# Side-chain swaps in a nanobody against a RelE/ParE toxin

The target is a type II toxin-antitoxin system RelE/ParE family toxin from Methylobacterium.

Target sequence: MRLRYTPEAADELERILNGISETSPSGGRRVLARIQAATDRLLDQPRSGPPTDLRPMRRTLARPYLIFYTLTEDEVVVVGIRHGARDPATMPDAPSDAP

Starting nanobody, numbered sequentially along the chain: QVQLQESGGGLVQAGGSLRLSCAASGSVSIILTMGWYRQAPGKEREFVAGITLGGRTKYADSVKGRFTISRDNAKNTVYLQMNSLKPEDTAVYYCAVGVRPYGGKRLSDRDLYDYWGQGTQVTVSS

Structure prediction before any mutation:
């Protein structure tokens, strides 16, 4: 399996990481590591993220972000990355090391 | 660890074109920045071009309008299309990649880049 980002998702990732890193370089590195671990997990287990209502799109967690992706025969395609602040199970009760 | 392999260098007459490529491999799945530097004999290594994961680019003034940087994120490969080559473009060209967020740093900032290729020679004859 290969990992690919749509142009929009690559732009979102860049904005997120560089925005954090302007005030907290360690925070930016920590968020990048979580996103990389999540995408590495998808390469091993492409169907591990639950489906969304917008088929065929799936999602997975890289706290505090949600990674939205689709699958092809040989690719995991990241189509969006959004902050998961509105998900009570992932955000309000969990400690965060990111700024 | 990231391993970088440049290709596409060579000898060309002034006014000609070359296309450099650099493939990154290793244990890192996300490469945030990719770029090209060059070093002519007796000179310091200088920035040529850089590109972000989202496709934003920066060029040295001496190459604007003649060189185009691009990347293929699925292959972790960066390219440098060099047109209208001049003898002063003669140098060893180095691929460089960054795997850390760069915050507010510029793509021309050398400490942005974590891994460097061995270099490929470009020689432009007059």
């Amino acid at each position: 399996m290969r990992l690919r980002y749509t142009p929009e998702a690559a732009d979102e990732l860049e904005r997120i990481l560089n925005g954090i890193s302007e005030t907290s370089p360690s925070g930016g590195r920590r968020v990048l590591a979580r996103i990389q671990a999540a995408t590495d997990r998808l390469l091993d287990q492409p169907r591990s993220g639950p489906p969304t209502d917008l088929r065929p799109m799936r999602r997975t967690l890289a706290r505090p972000y949600l990674i939205f992706y689709t699958l092809t025969e040989d690719e995991v395609v990241v189509v969006g990355i959004r902050h998961g602040a509105r998900d009570p199970a992932t955000m309000p009760d969990a400690p965060s090391d990111a700024p | 660890q990231v391993q970088l392999q440049e290709s596409g260098g060579g000898l060309v007459q002034a006014g000609g074109s070359l296309r450099l490529s650099c493939a990154a491999s290793g244990s890192v799945s996300i490469i945030l920045t990719m770029g090209w530097y060059r070093q002519a004999p007796g000179k310091e290594r200088e920035f040529v071009a850089g590109i972000t994961l989202g496709g934003r680019t920066k060029y040295a003034d001496s190459v604007k309008g003649r060189f185009t940087i691009s990347r293929d994120n699925a292959k972790n490969t960066v390219y440098l299309q060099m047109n209208s080559l001049k003898p002063e473009d003669t140098a060893v060209y180095y691929c460089a990649v960054g795997v850390r967020p760069y915050g507010g740093k510029r793509l021309s900032d050398r400490d942005l880049y974590d891994y460097w290729g061995q270099g490929t020679q470009v020689t432009v004859s007059s």

All structures here are computed, and every statement about binding is a prediction drawn from them, not a measurement.

## Trial 1: L53F

What happens when L53F puts an aromatic ring in the nanobody's CDR2 loop? The swap is predicted to strengthen binding. Leu53 rests against the target's Ala10 and Leu13, and Phe53 keeps those helix contacts while also reaching Tyr5 on a target strand. The broader ring probably covers this hydrophobic patch more fully. Phe53 joins the running best.

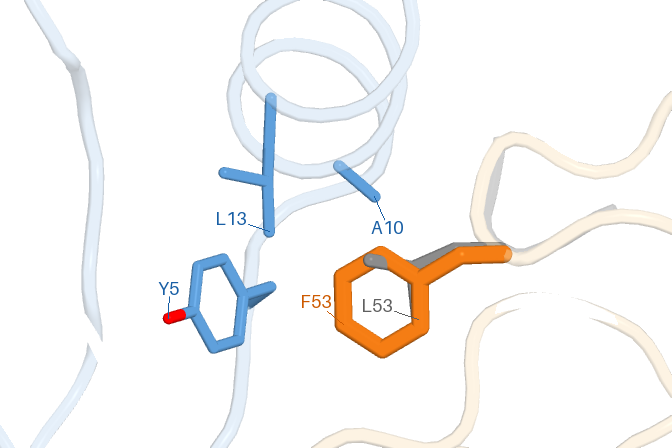
L53F beside target Tyr5, Ala10 and Leu13, with the old side chain gray, the new one orange and target residues blue. Each close-up shows one of several predicted models, with close polar atoms joined by dashes; the text goes by what most predictions agree on, which may be fewer bonds.

## Trial 2: P101Y

How does an aromatic ring fare in CDR3, with P101Y? It is predicted to weaken binding greatly, so proline stays. Pro101 nestles against the target's Leu17, Gly28, Arg29 and Leu32. The tyrosine variant cannot be placed reliably, so its contacts are unknown, but a snug site may simply lack room for it.

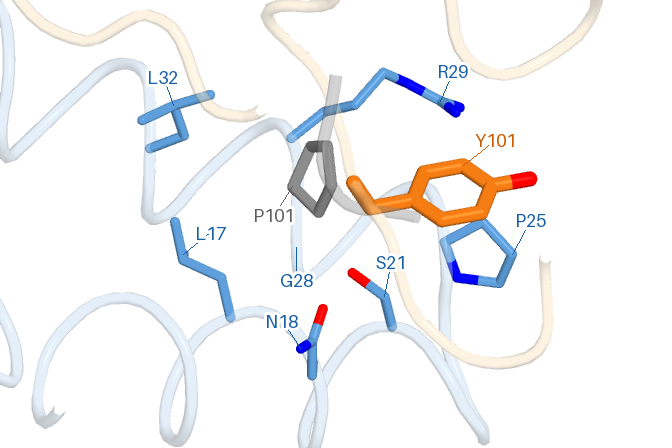
P101Y with target Leu17, Asn18, Ser21, Pro25, Gly28, Arg29 and Leu32.

## Trial 3: V99W

What about V99W, nearby in CDR3? This swap is predicted to weaken binding, and Val99 remains. Valine only grazes the target's Leu32, and tryptophan does no more despite its size. Elsewhere, binder Arg56 and Pro101 gain contact with target Glu14 and Ser21, respectively, while binder Tyr102 loses its hydrogen bond to Glu14. These mixed shifts do not clearly explain the result.

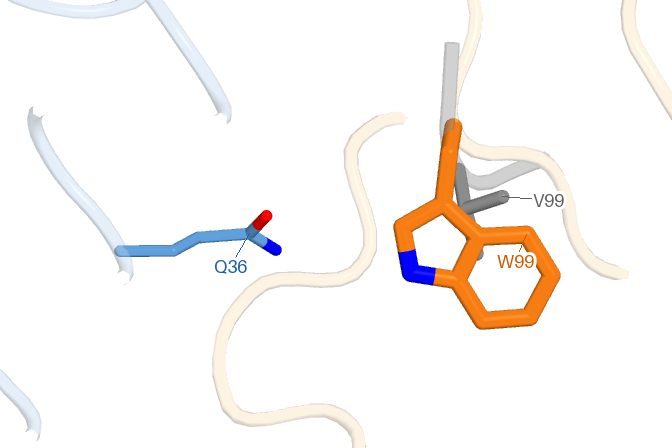
V99W with target Gln36.

## Trial 4: R56H

What does R56H do in CDR2? It leaves predicted binding about the same. Arg56 forms a salt bridge with the target's Glu14, whereas His56 hydrogen-bonds to Asp11 on the same helix. One polar interaction with this acidic surface may stand in for the other. The running best keeps arginine.

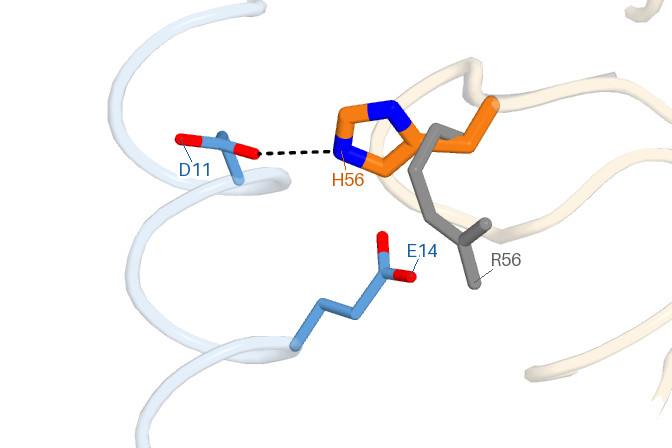
R56H with target Asp11 and Glu14.

## Trial 5: G54A

What difference does a methyl group make, when G54A adds one to CDR2? The addition is predicted to strengthen binding. Gly54 offers the target's Glu14 a backbone hydrogen bond. Ala54 preserves it and also settles against target Asp11 and Glu14, suggesting that the methyl fills a small gap without disturbing the loop. Ala54 is carried forward.

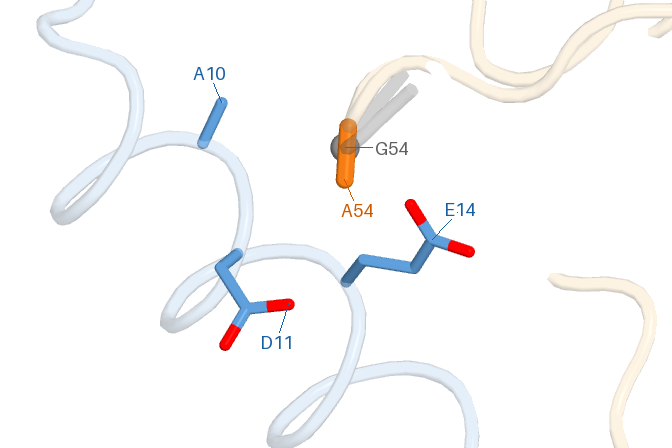
G54A with target Ala10, Asp11 and Glu14.

## Trial 6: S29N

How does CDR1 respond to S29N? Predicted binding is essentially unchanged. Both serine and asparagine hydrogen-bond to the target's Asp40. The longer Asn29 also touches target Leu3, but a polar amide probably gains little from meeting a hydrophobic side chain. Ser29 stays.

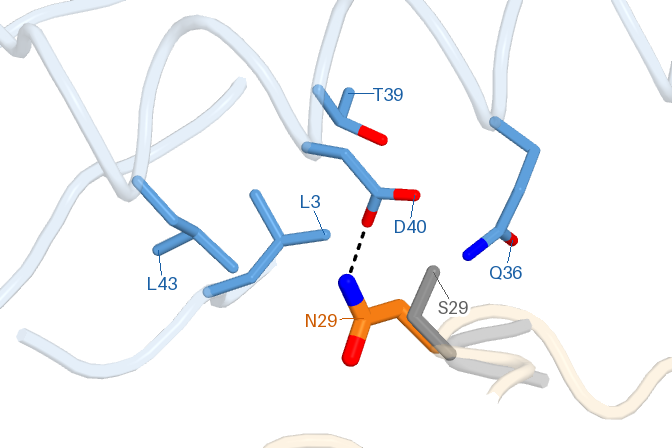
S29N with target Leu3, Gln36, Thr39, Asp40 and Leu43.

## Trial 7: A54T and G103S

What follows when A54T in CDR2 comes with G103S in CDR3? Together they are predicted to weaken binding, and neither is kept. Thr54 still meets target Asp11 and hydrogen-bonds to Glu14, and it adds contact with Ala10. Where Gly103 uses its own backbone to bond to target Asn18, Ser103 bonds to that residue's backbone and lies against it and Ser21.

Binder Tyr102 also gains contact with Glu14. However, binder Thr52 loses its hydrogen bond and contact with Glu14, and binder Arg56 loses a salt bridge that it makes with Asp11 in the running best. Crowding in CDR2 could be responsible, though this trial cannot separate the swaps.

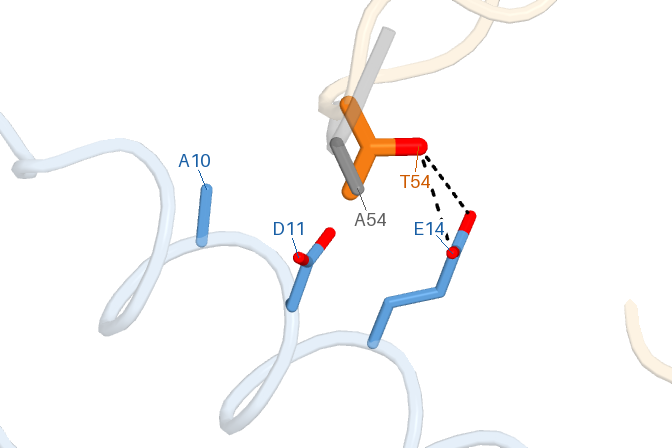
A54T with target Ala10, Asp11 and Glu14.

## Trial 8: G103A

And if position 103 changes alone, as G103A? Binding is predicted to hold roughly steady. Alanine trades glycine's backbone hydrogen bond to target Asn18 for contact with Asn18, Ser21 and Glu22. Binder Tyr102 loses its own backbone bond to Asn18 and comes against target Glu14. Gains and losses appear to cancel, and Gly103 remains.

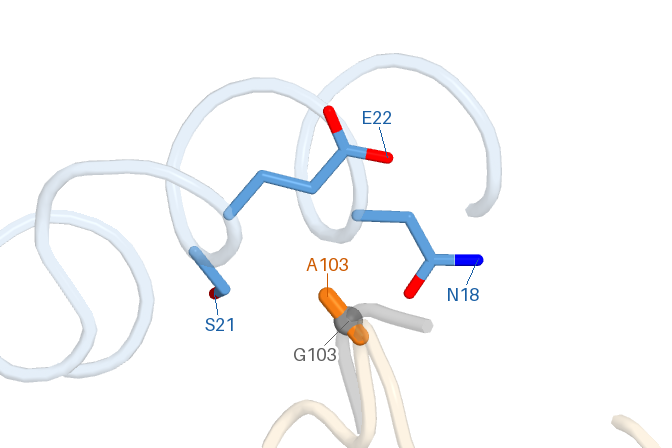
G103A with target Asn18, Ser21 and Glu22.

## Trial 9: G103T

What does a branched side chain do there, with G103T? Again, predicted binding hardly moves. Thr103 leans on target Glu22 instead of bonding to Asn18, and binder Tyr102 also gives up a hydrogen bond to Asn18. The position seems to tolerate small residues without rewarding them, and the running best retains glycine.

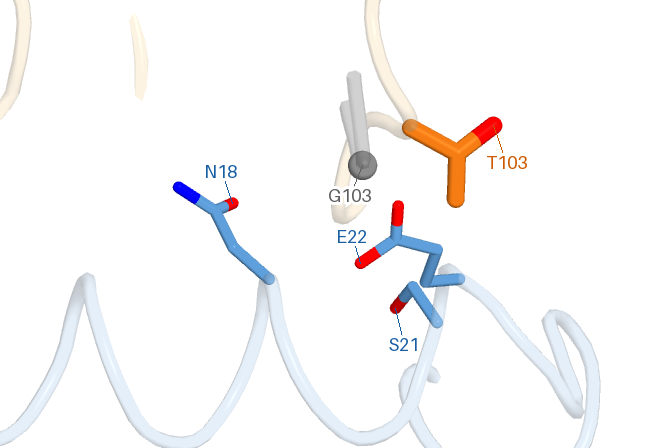
G103T with target Asn18, Ser21 and Glu22.

## Trial 10: T52S

What comes of removing a methyl group from CDR2, with T52S? The swap is predicted to strengthen binding, and Ser52 enters the running best. Threonine both hydrogen-bonds to target Glu14 and presses against it, while serine keeps just the bond.

Backbone hydrogen bonds appear from binder Phe53 to Glu14 and between binder Pro101 and target Ser21, although binder Tyr102 loses hydrogen bonds to Glu14 and Asn18. The smaller side chain may let CDR2 close more comfortably around the glutamate.

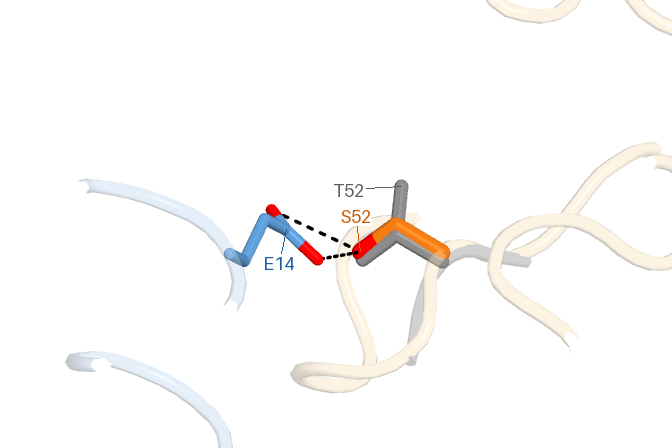
T52S with target Glu14.

## Trial 11: P101L

How does an aliphatic chain compare with the CDR3 proline, in P101L? Leucine is predicted to weaken binding sharply and is dropped. It touches target Leu17, Ser21 and Gly28, but lacks proline's contacts with Arg29 and Leu32 and its backbone bond to Ser21.

The effects spread. Binder Ser29 and Tyr102 lose backbone bonds to target Gln36 and Asn18, respectively, and the binder's own Leu32 leaves target Leu17, while binder Ala74 meets target Arg4. Proline's compact, rigid ring may be what lets both CDR3 and CDR1 seat closely.

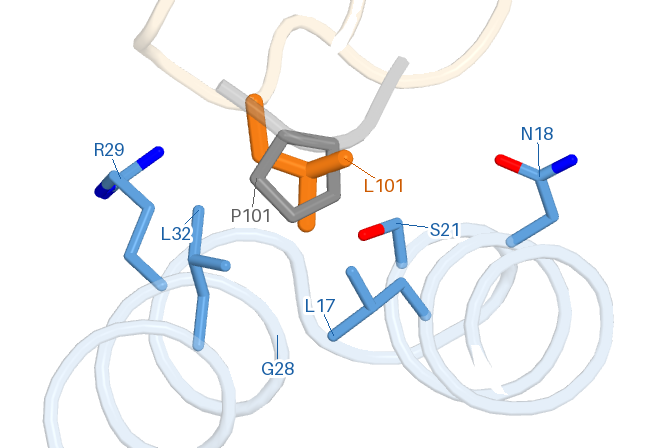
P101L with target Leu17, Asn18, Ser21, Gly28, Arg29 and Leu32.

## Trial 12: S52N

What if S52N exchanges the CDR2 hydroxyl for an amide? This is predicted to weaken binding, so serine stays. Asn52 touches target Glu14 without serine's hydrogen bond. Glu14 also loses its backbone bond from binder Ala54 and its salt bridge with binder Arg56, and binder Pro101 no longer bonds to target Ser21. New Glu14 interactions with binder Phe53 and Tyr102 apparently cannot compensate. The amide may be too large for this arrangement.

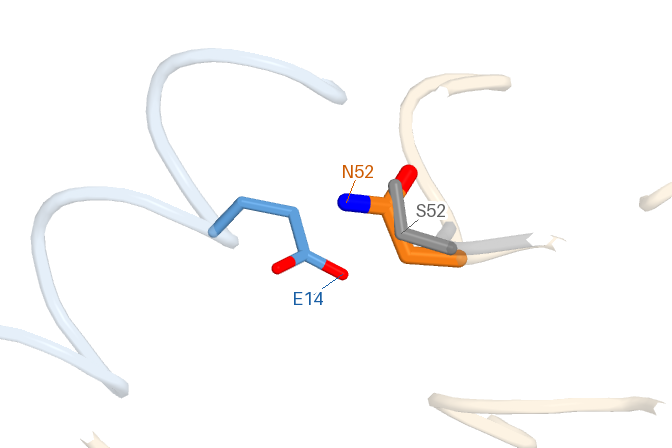
S52N with target Glu14.

## Trial 13: S52D

And a carboxylate in the same place, with S52D? It is predicted to weaken binding severely, and Ser52 is again retained. In place of serine's hydrogen bond, Asp52 brings a negative charge against the target's negative Glu14. Binder Phe53 gains contact with Glu14, but Ala54 lets go of it and Arg56 loses its salt bridge to it. Since aspartate and asparagine are similar in size, repulsion likely explains the heavier penalty.

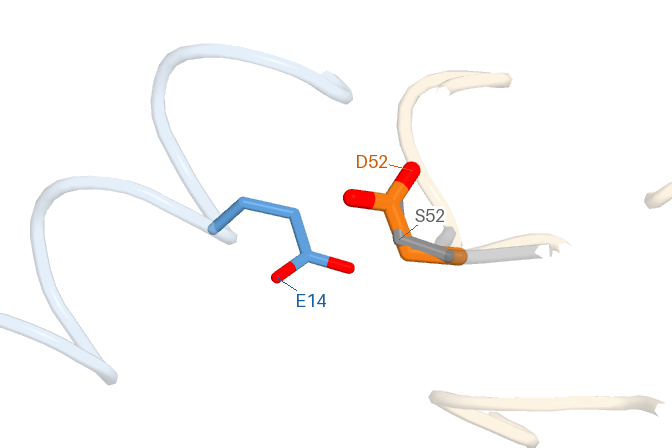
S52D with target Glu14.

## Trial 14: F53W and P101L

What results from pairing F53W in CDR2 with P101L in CDR3? The pair is predicted to weaken binding greatly, and both are discarded. No dependable model of the complex emerges to show what becomes of Phe53's contacts around target Tyr5 or Pro101's around target Gly28. P101L alone already carries a large predicted cost, so this trial says little about tryptophan at position 53.

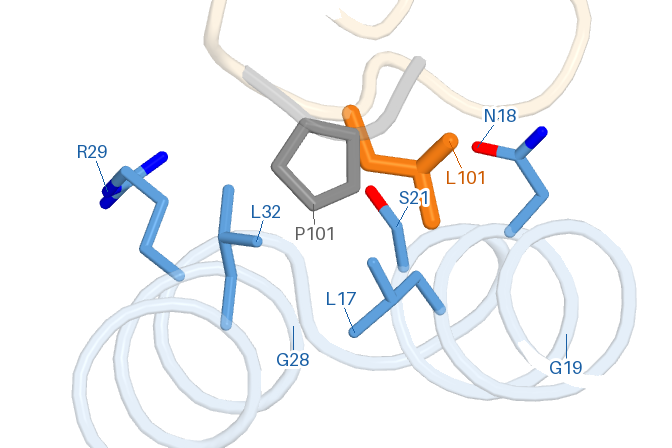
P101L, with the variant laid onto the earlier design's pose, beside target Leu17, Asn18, Gly19, Ser21, Gly28, Arg29 and Leu32.

## Trial 15: R100E and G104K

What happens when R100E and G104K rearrange the charges of CDR3? The combination is predicted to strengthen binding, and both swaps are carried forward. Glu100 lies against target Arg29, as Arg100 does in the preceding design. Lys104 rests on target Glu22, which Gly104 only skims, while binder Pro101 loses its backbone bond to target Ser21.

Each new side chain faces an opposite charge, which plausibly helps, although neither forms a modelled salt bridge. Neither swap is tested alone, so the credit belongs to the pair.

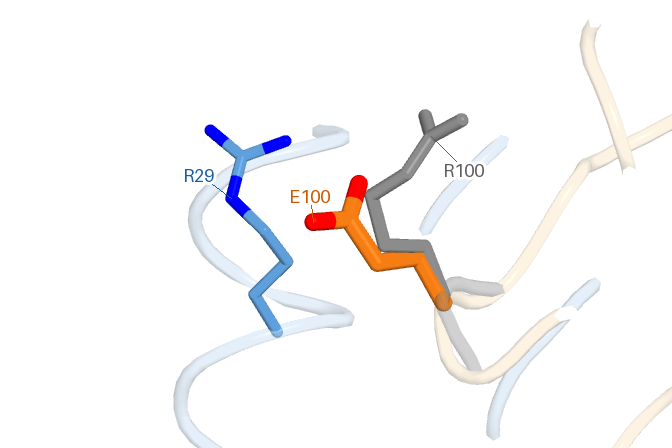
R100E with target Arg29.

## Trial 16: F53E

How does a glutamate fare in CDR2, with F53E? The swap is predicted to weaken binding by a wide margin, and Phe53 stays. Glu53 keeps contact with target Ala10 but loses Tyr5, Leu13 and the backbone bond to Glu14. Binder Glu100 and Pro101 also part from target Arg29. A carboxylate probably suits neither the hydrophobic patch nor the acidic residues beside it.

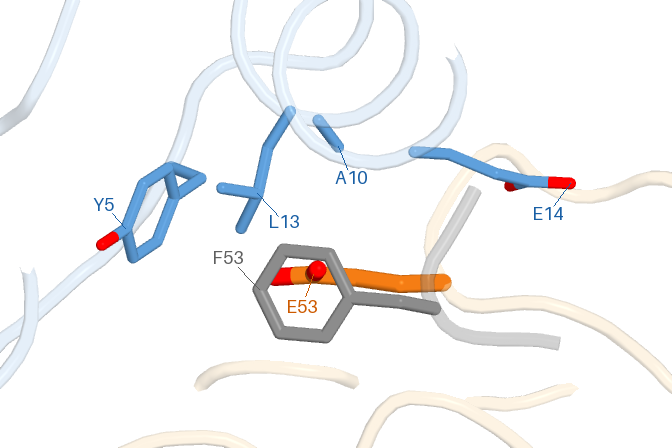
F53E with target Tyr5, Ala10, Leu13 and Glu14.

## The final design and what the target wants

The overall best design carries T52S, L53F, G54A, R100E and G104K. It is predicted to bind far more strongly than the starting nanobody, and its interface is modelled with confidence.

Final sequence: QVQLQESGGGLVQAGGSLRLSCAASGSVSIILTMGWYRQAPGKEREFVAGISFAGRTKYADSVKGRFTISRDNAKNTVYLQMNSLKPEDTAVYYCAVGVEPYGKKRLSDRDLYDYWGQGTQVTVSS

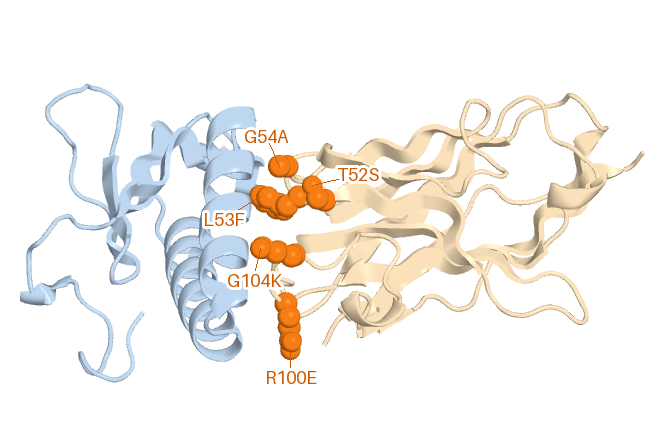
The final complex, with the target pale blue, the binder pale orange and side chains that differ from the start as orange spheres.

So what does this target want? In CDR2, the predictions favor phenylalanine at position 53, covering target Tyr5, Ala10 and Leu13. They favor small neighbors on either side, with Ser52's hydroxyl and Ala54's backbone bonding to target Glu14. Binder Arg56 pairs with target Asp11 and Glu14, though histidine does about as well where it is tried.

In CDR3, they favor proline at 101 against target Leu17, Gly28, Arg29 and Leu32, and, as a pair, an acid at 100 near target Arg29 and a base at 104 near target Glu22. The backbones of binder Tyr102 and Gly103 hold target Asn18. CDR1 completes the modelled interface, with a polar residue at 29 bonding to target Asp40, Ile30 against target Leu32 and Gln36, and binder Leu32 against target Leu17.

The predictions argue against an acid at binder position 52 or 53, asparagine at 52, tryptophan at 99, bulkier replacements for Pro101, and Thr54 combined with Ser103.